Nanobody edits against threonylcarbamoyl-AMP synthase

The starting design is a 125-residue nanobody modelled against a largely helical surface of its target, threonylcarbamoyl-AMP synthase from Gammaproteobacteria (possibly a single domain of the enzyme).

Starting design: EVQLVESGGGVVQPGGSLRLSCAASGFTFSKSAMSWVRQAPGKGPEWVSSISSRRDFTLYADSVKGRFTISRDNSKNTLYLQMNSLRPEDTALYYCARDPKNRLIPLNLEDALHSSQGTLVTVSS

Target: MGNLELNTAIDFLNQGKLVAYPTEAVWGIGCDPFNQSAVRKILAIKQRPAKKGLILVAADISQISDLVSSLTLAQLELLNSTWPGPTTWLIPDERDLYPAWVKGEHASIAIRVSAHPLIQSLCERFGRPIVSTSANASGQTEIRSQSMVEQQFADNIDYILPGHIGEQRSPSQIRDLISGDILR

All structures here are predicted, and every binding outcome is computed from them rather than measured. Residues are numbered sequentially along each chain, not by an antibody scheme.

The binder's third variable loop, CDR3, gathers around target Asn80, which hydrogen-bonds to the backbone of binder Leu104 and Ile105. Other contacts from this loop reach target Ile61, Ser81, Trp83 and Pro84. In CDR2, binder Phe57 rests against target Ser65, Val68 and Ser69. Binder Lys31, Trp47 and Leu59 meet target Glu124, Leu73 and Leu76, respectively. Each round edits the baseline, meaning the best design so far, which stays the same unless a replacement is stated.

1. What does adding a hydroxyl with Phe57Tyr do in CDR2? Result: The variant is predicted to bind far more weakly. Phenylalanine lies against target Ser65, Val68 and Ser69, whereas the tyrosine version cannot be placed reliably on the target. The extra polar tip may be hard to accommodate there.

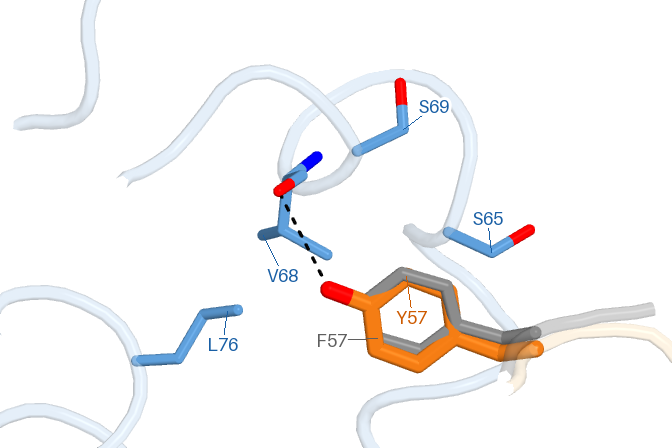
Phe57Tyr, with the old side chain gray, the new one orange, and target Ser65, Val68, Ser69 and Leu76 blue. Dashes in these pictures mark polar contacts in a single prediction; the text follows the consensus of the predictions, so the two can differ.

2. How does Leu59His fare, at the edge of CDR2? Result: It underperforms in silico by a wide margin. Leucine makes a nonpolar contact with target Leu76, and histidine leaves the docking uncertain. A polar ring is plausibly a poor partner for that hydrocarbon side chain.

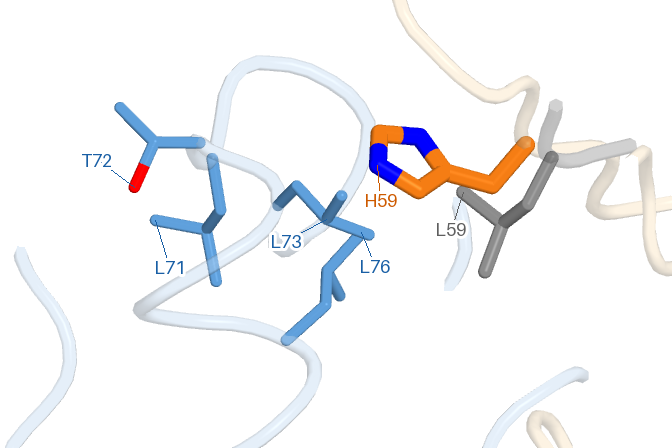
Leu59His beside target Leu71, Thr72, Leu73 and Leu76.

3. What follows from Ser53Tyr, which puts a large ring in CDR2? Result: Binding is predicted to be weaker. The serine has no consistent target contact, yet the tyrosine variant lacks a dependable binding mode. Crowding or a changed loop shape is possible, but the contacts do not settle it.

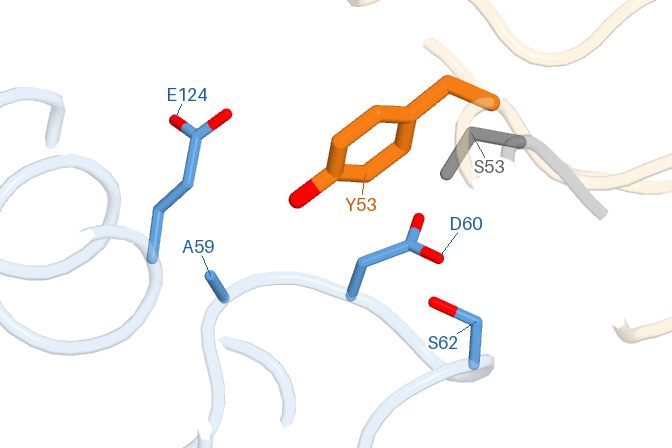
Ser53Tyr with target Ala59, Asp60, Ser62 and Glu124.

4. Does exchanging isomers with Ile105Leu matter in CDR3? Result: The edit underperforms badly in silico. Isoleucine sits against target Asn80 and hydrogen-bonds to it through the binder backbone, while leucine yields no trustworthy complex. Isoleucine branches closer to the backbone, which may help hold the loop in shape.

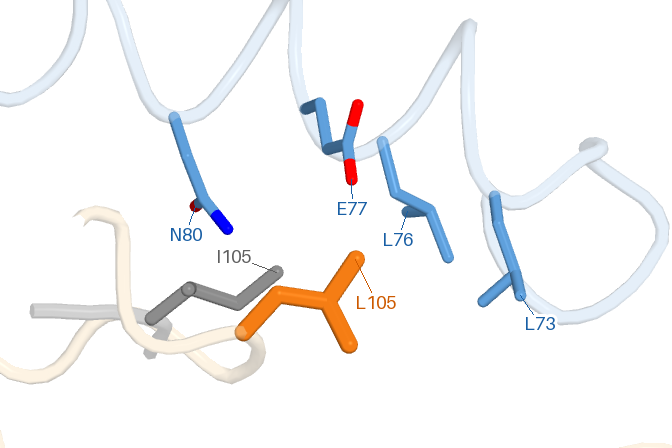
Ile105Leu near target Leu73, Leu76, Glu77 and Asn80.

5. What happens when Lys31Arg exchanges one positive side chain for another in CDR1? Result: Predicted binding is about the same, so the baseline keeps lysine. Arginine forms a salt bridge with target Glu124, which lysine simply lies against. Charge pairing may gain little here because water competes for both partners.

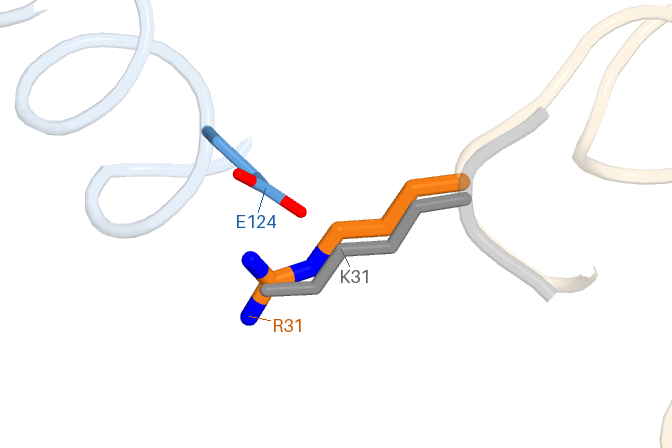
Lys31Arg and target Glu124.

6. How does CDR3 respond to the negative charge of Ile105Asp? Result: Much weaker binding is predicted. Isoleucine's packing and backbone hydrogen bond at target Asn80 give way to an uncertain placement. Charge may contribute, but neutral leucine also does poorly, suggesting that isoleucine's particular shape matters.

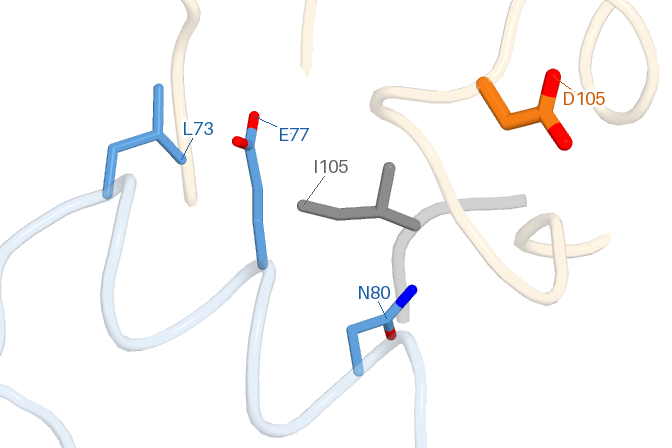
Ile105Asp laid onto the baseline's pose, with target Leu73, Glu77 and Asn80.

7. What comes of Phe57Met, which trades a ring for a flexible chain? Result: The variant is predicted to bind more tightly and becomes the baseline. Methionine keeps the contacts with target Ser65 and Val68, leaves Ser69 and reaches Ile61. It probably follows this helical surface better than a rigid ring while remaining nonpolar.

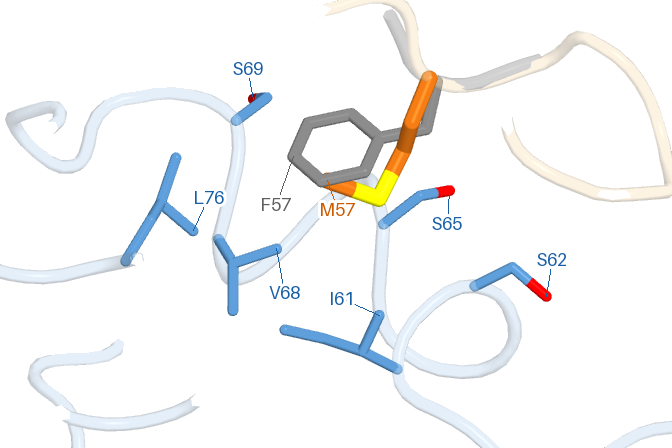
Phe57Met among target Ile61, Ser62, Ser65, Val68, Ser69 and Leu76.

8. With Met57 in place, what is the effect of Leu59Phe? Result: In silico, it falls far below the baseline. Leucine now only grazes target Leu76, but phenylalanine leaves the binder without a well-defined position. Both residues are nonpolar, so size or shape seems to count here.

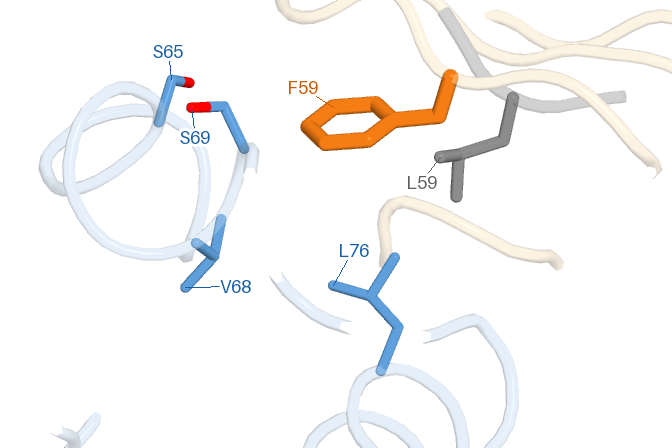
Leu59Phe alongside target Ser65, Val68, Ser69 and Leu76.

9. How does Ile105Leu behave on the Met57 baseline? Result: Once again, it is predicted to bind far more weakly. Isoleucine still engages target Asn80 through packing and a backbone hydrogen bond, and leucine still gives no reliable docking. The CDR2 change apparently does not relax this CDR3 preference.

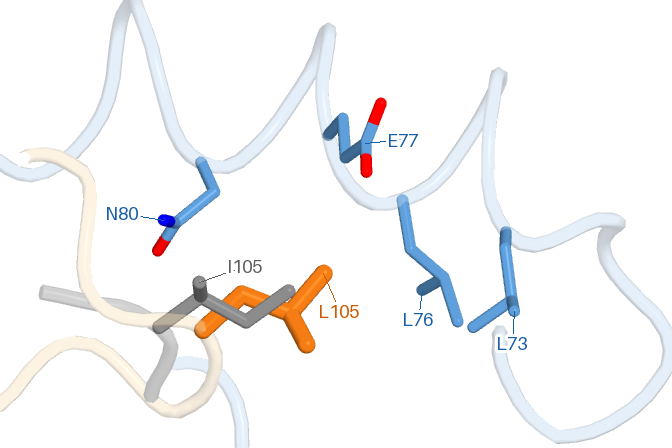
Ile105Leu with target Leu73, Leu76, Glu77 and Asn80.

10. What does the long, positive side chain of Leu59Arg bring? Result: The design greatly underperforms in silico. Leucine's faint contact with target Leu76 is replaced by an unsettled binding mode. Arginine's length and charge may both be awkward beside that nonpolar residue.

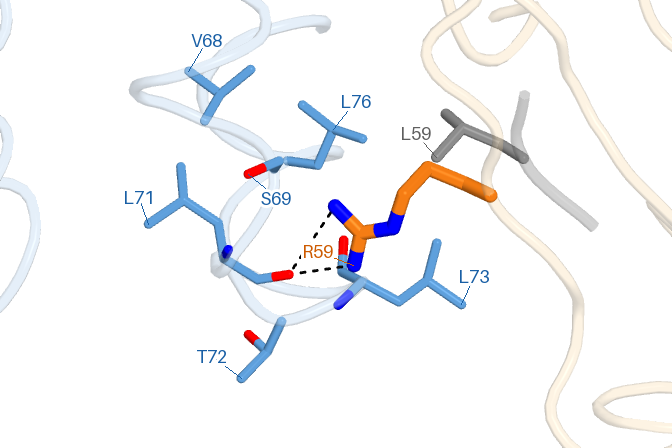
Leu59Arg near target Val68, Ser69, Leu71, Thr72, Leu73 and Leu76.

11. How does Leu59Trp, with its fused rings, compare? Result: Predicted binding is much weaker. Leucine brushes target Leu76, while the tryptophan variant has no convincing placement. Histidine, phenylalanine, arginine and tryptophan differ widely in polarity, so their shared outcome suggests limited tolerance for rings or extra length.

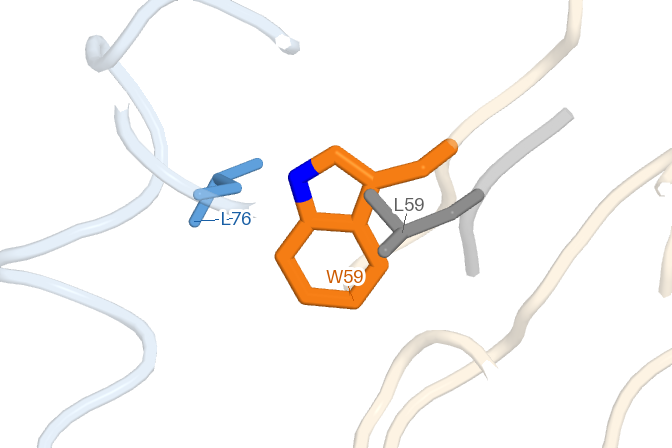
Leu59Trp and target Leu76.

12. What does an extra methyl group from Ser52Thr do in CDR2? Result: It performs on a par with the baseline in silico and is not kept. Threonine fits against target Ser62, which serine only skims, and binder Met57 gains contact with target Leu76. Added contact need not improve a prediction.

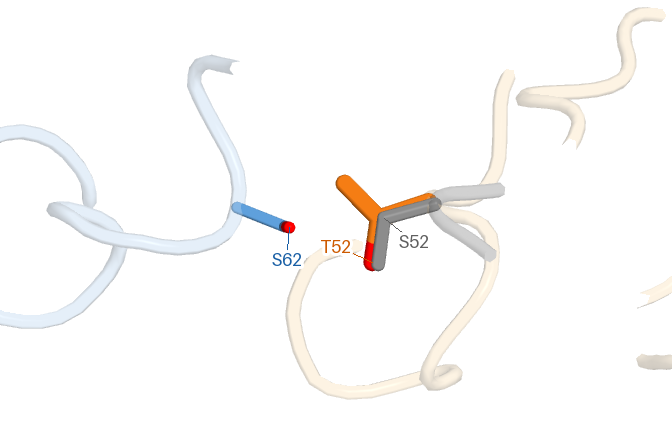
Ser52Thr beside target Ser62.

13. What happens when Leu104Ile moves a side-chain branch in CDR3? Result: It outperforms the baseline in silico and is carried forward with Met57. Either isomer lies against target Ile61 and makes a backbone hydrogen bond to target Asn80. Elsewhere, binder Met57 trades target Val68 for Ser62, binder Lys31 loses a salt bridge to target Glu124, and binder Asp56 loses a hydrogen bond to target Ser65. These contacts do not readily explain the gain, though isoleucine might steady the loop.

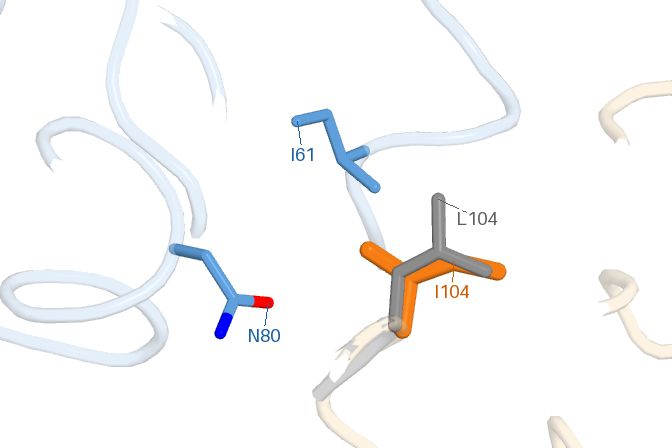
Leu104Ile with target Ile61 and Asn80.

14. What is the effect of removing a side chain with Ser52Gly? Result: The variant is predicted to bind more weakly. Glycine, like serine, makes only marginal contact with target Ser62. Binder Met57 loses its contact with that residue, while binder Lys31 regains the salt bridge to target Glu124. Glycine may loosen CDR2 at a cost the charge pair cannot offset.

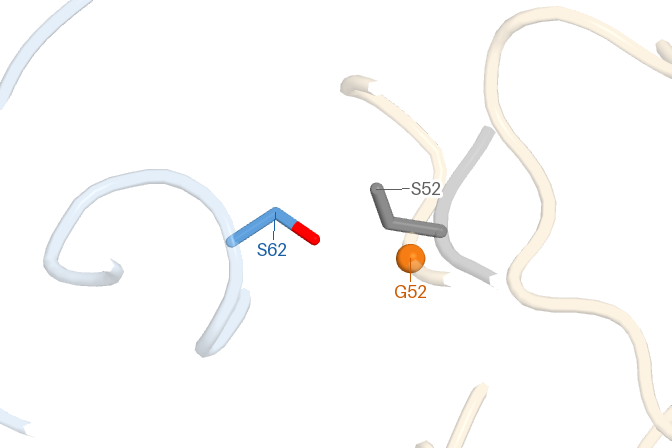
Ser52Gly next to target Ser62.

15. How does Arg103Pro affect CDR3? Result: It underperforms severely in silico. Arginine rests against target Asn80 and hydrogen-bonds to the backbone of target Asn80 and Trp83, whereas the proline complex is poorly defined. Proline cannot donate those bonds and also restricts the loop, and either effect could be responsible.

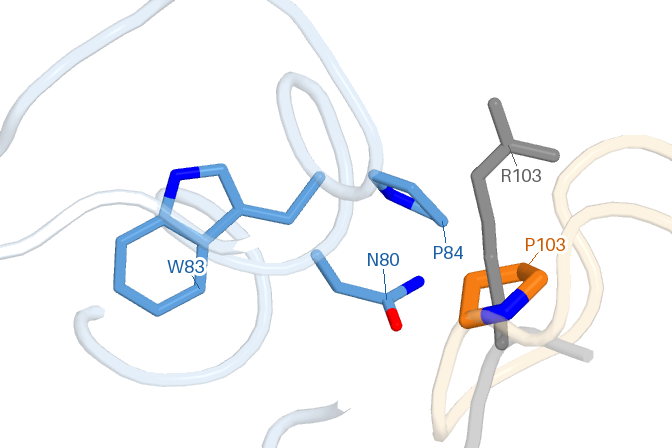
Arg103Pro near target Asn80, Trp83 and Pro84.

16. What does replacing an acid with an amide, Asp56Asn, do in CDR2? Result: The design is predicted to bind far more tightly, and Asn56 joins Met57 and Ile104 in the baseline. Aspartate scarcely reaches target Ser62 and Ser65, while asparagine hydrogen-bonds to the Ser62 backbone and to Ser65. The amide can donate as well as accept hydrogen bonds, and it probably sheds water more easily than the charged acid.

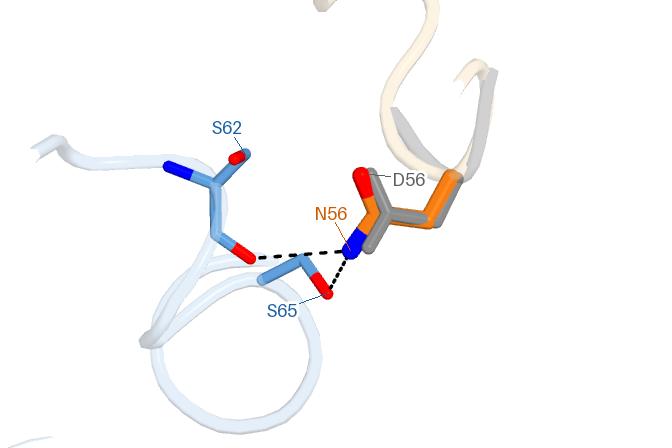
Asp56Asn with target Ser62 and Ser65.

17. How does Met57Gly fare next to Asn56? Result: Far weaker binding is predicted, and methionine stays. Its side chain covers target Ile61, Ser62 and Ser65, and without it no dependable arrangement emerges. Lost packing and a more mobile loop are both plausible causes.

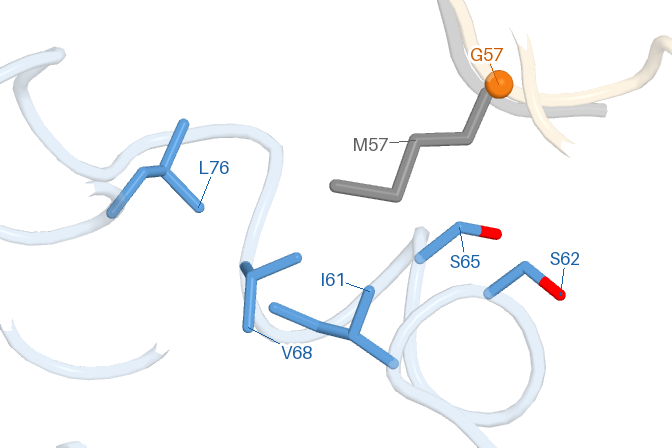
Met57Gly laid onto the baseline's pose, with target Ile61, Ser62, Ser65, Val68 and Leu76.

The best design overall combines Asp56Asn, Phe57Met and Leu104Ile. It is predicted to bind far more tightly than the starting design, and its interface is modelled with confidence.

Final design: EVQLVESGGGVVQPGGSLRLSCAASGFTFSKSAMSWVRQAPGKGPEWVSSISSRRNMTLYADSVKGRFTISRDNSKNTLYLQMNSLRPEDTALYYCARDPKNRIIPLNLEDALHSSQGTLVTVSS

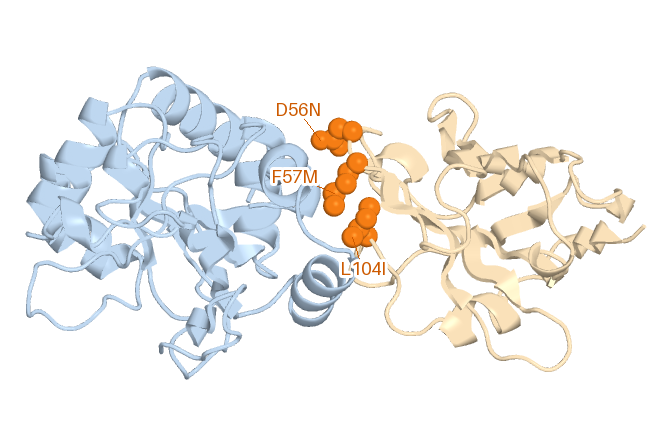
The whole final complex, with the target pale blue, the binder pale orange and side chains that differ from the start as orange spheres.

For this target, the predictions favor a binder that engages both the helix around target Ile61, Ser62 and Ser65 and the region around target Asn80. Facing the helix, they prefer a neutral, hydrogen-bonding amide at binder position 56 and a flexible, nonpolar methionine at 57. In CDR3, they favor Arg103 for bonding to the target backbone, with isoleucines at 104 and 105, whose own backbone bonds to target Asn80. Binder Trp47, Lys101 and Leu107 add packing against target Leu73, Pro84 and Ser81, respectively, though alternatives there are untested.

The predictions also favor keeping binder Leu59, Ser52 and Ser53, despite their having little or no direct contact. They disfavor rings or arginine at 59, tyrosine at 53 or 57, glycine at 52 or 57, proline at 103, and leucine or aspartate at 105. A salt bridge to target Glu124 brings no evident benefit, and the predicted gains come from changes in shape and hydrogen bonding without added bulk.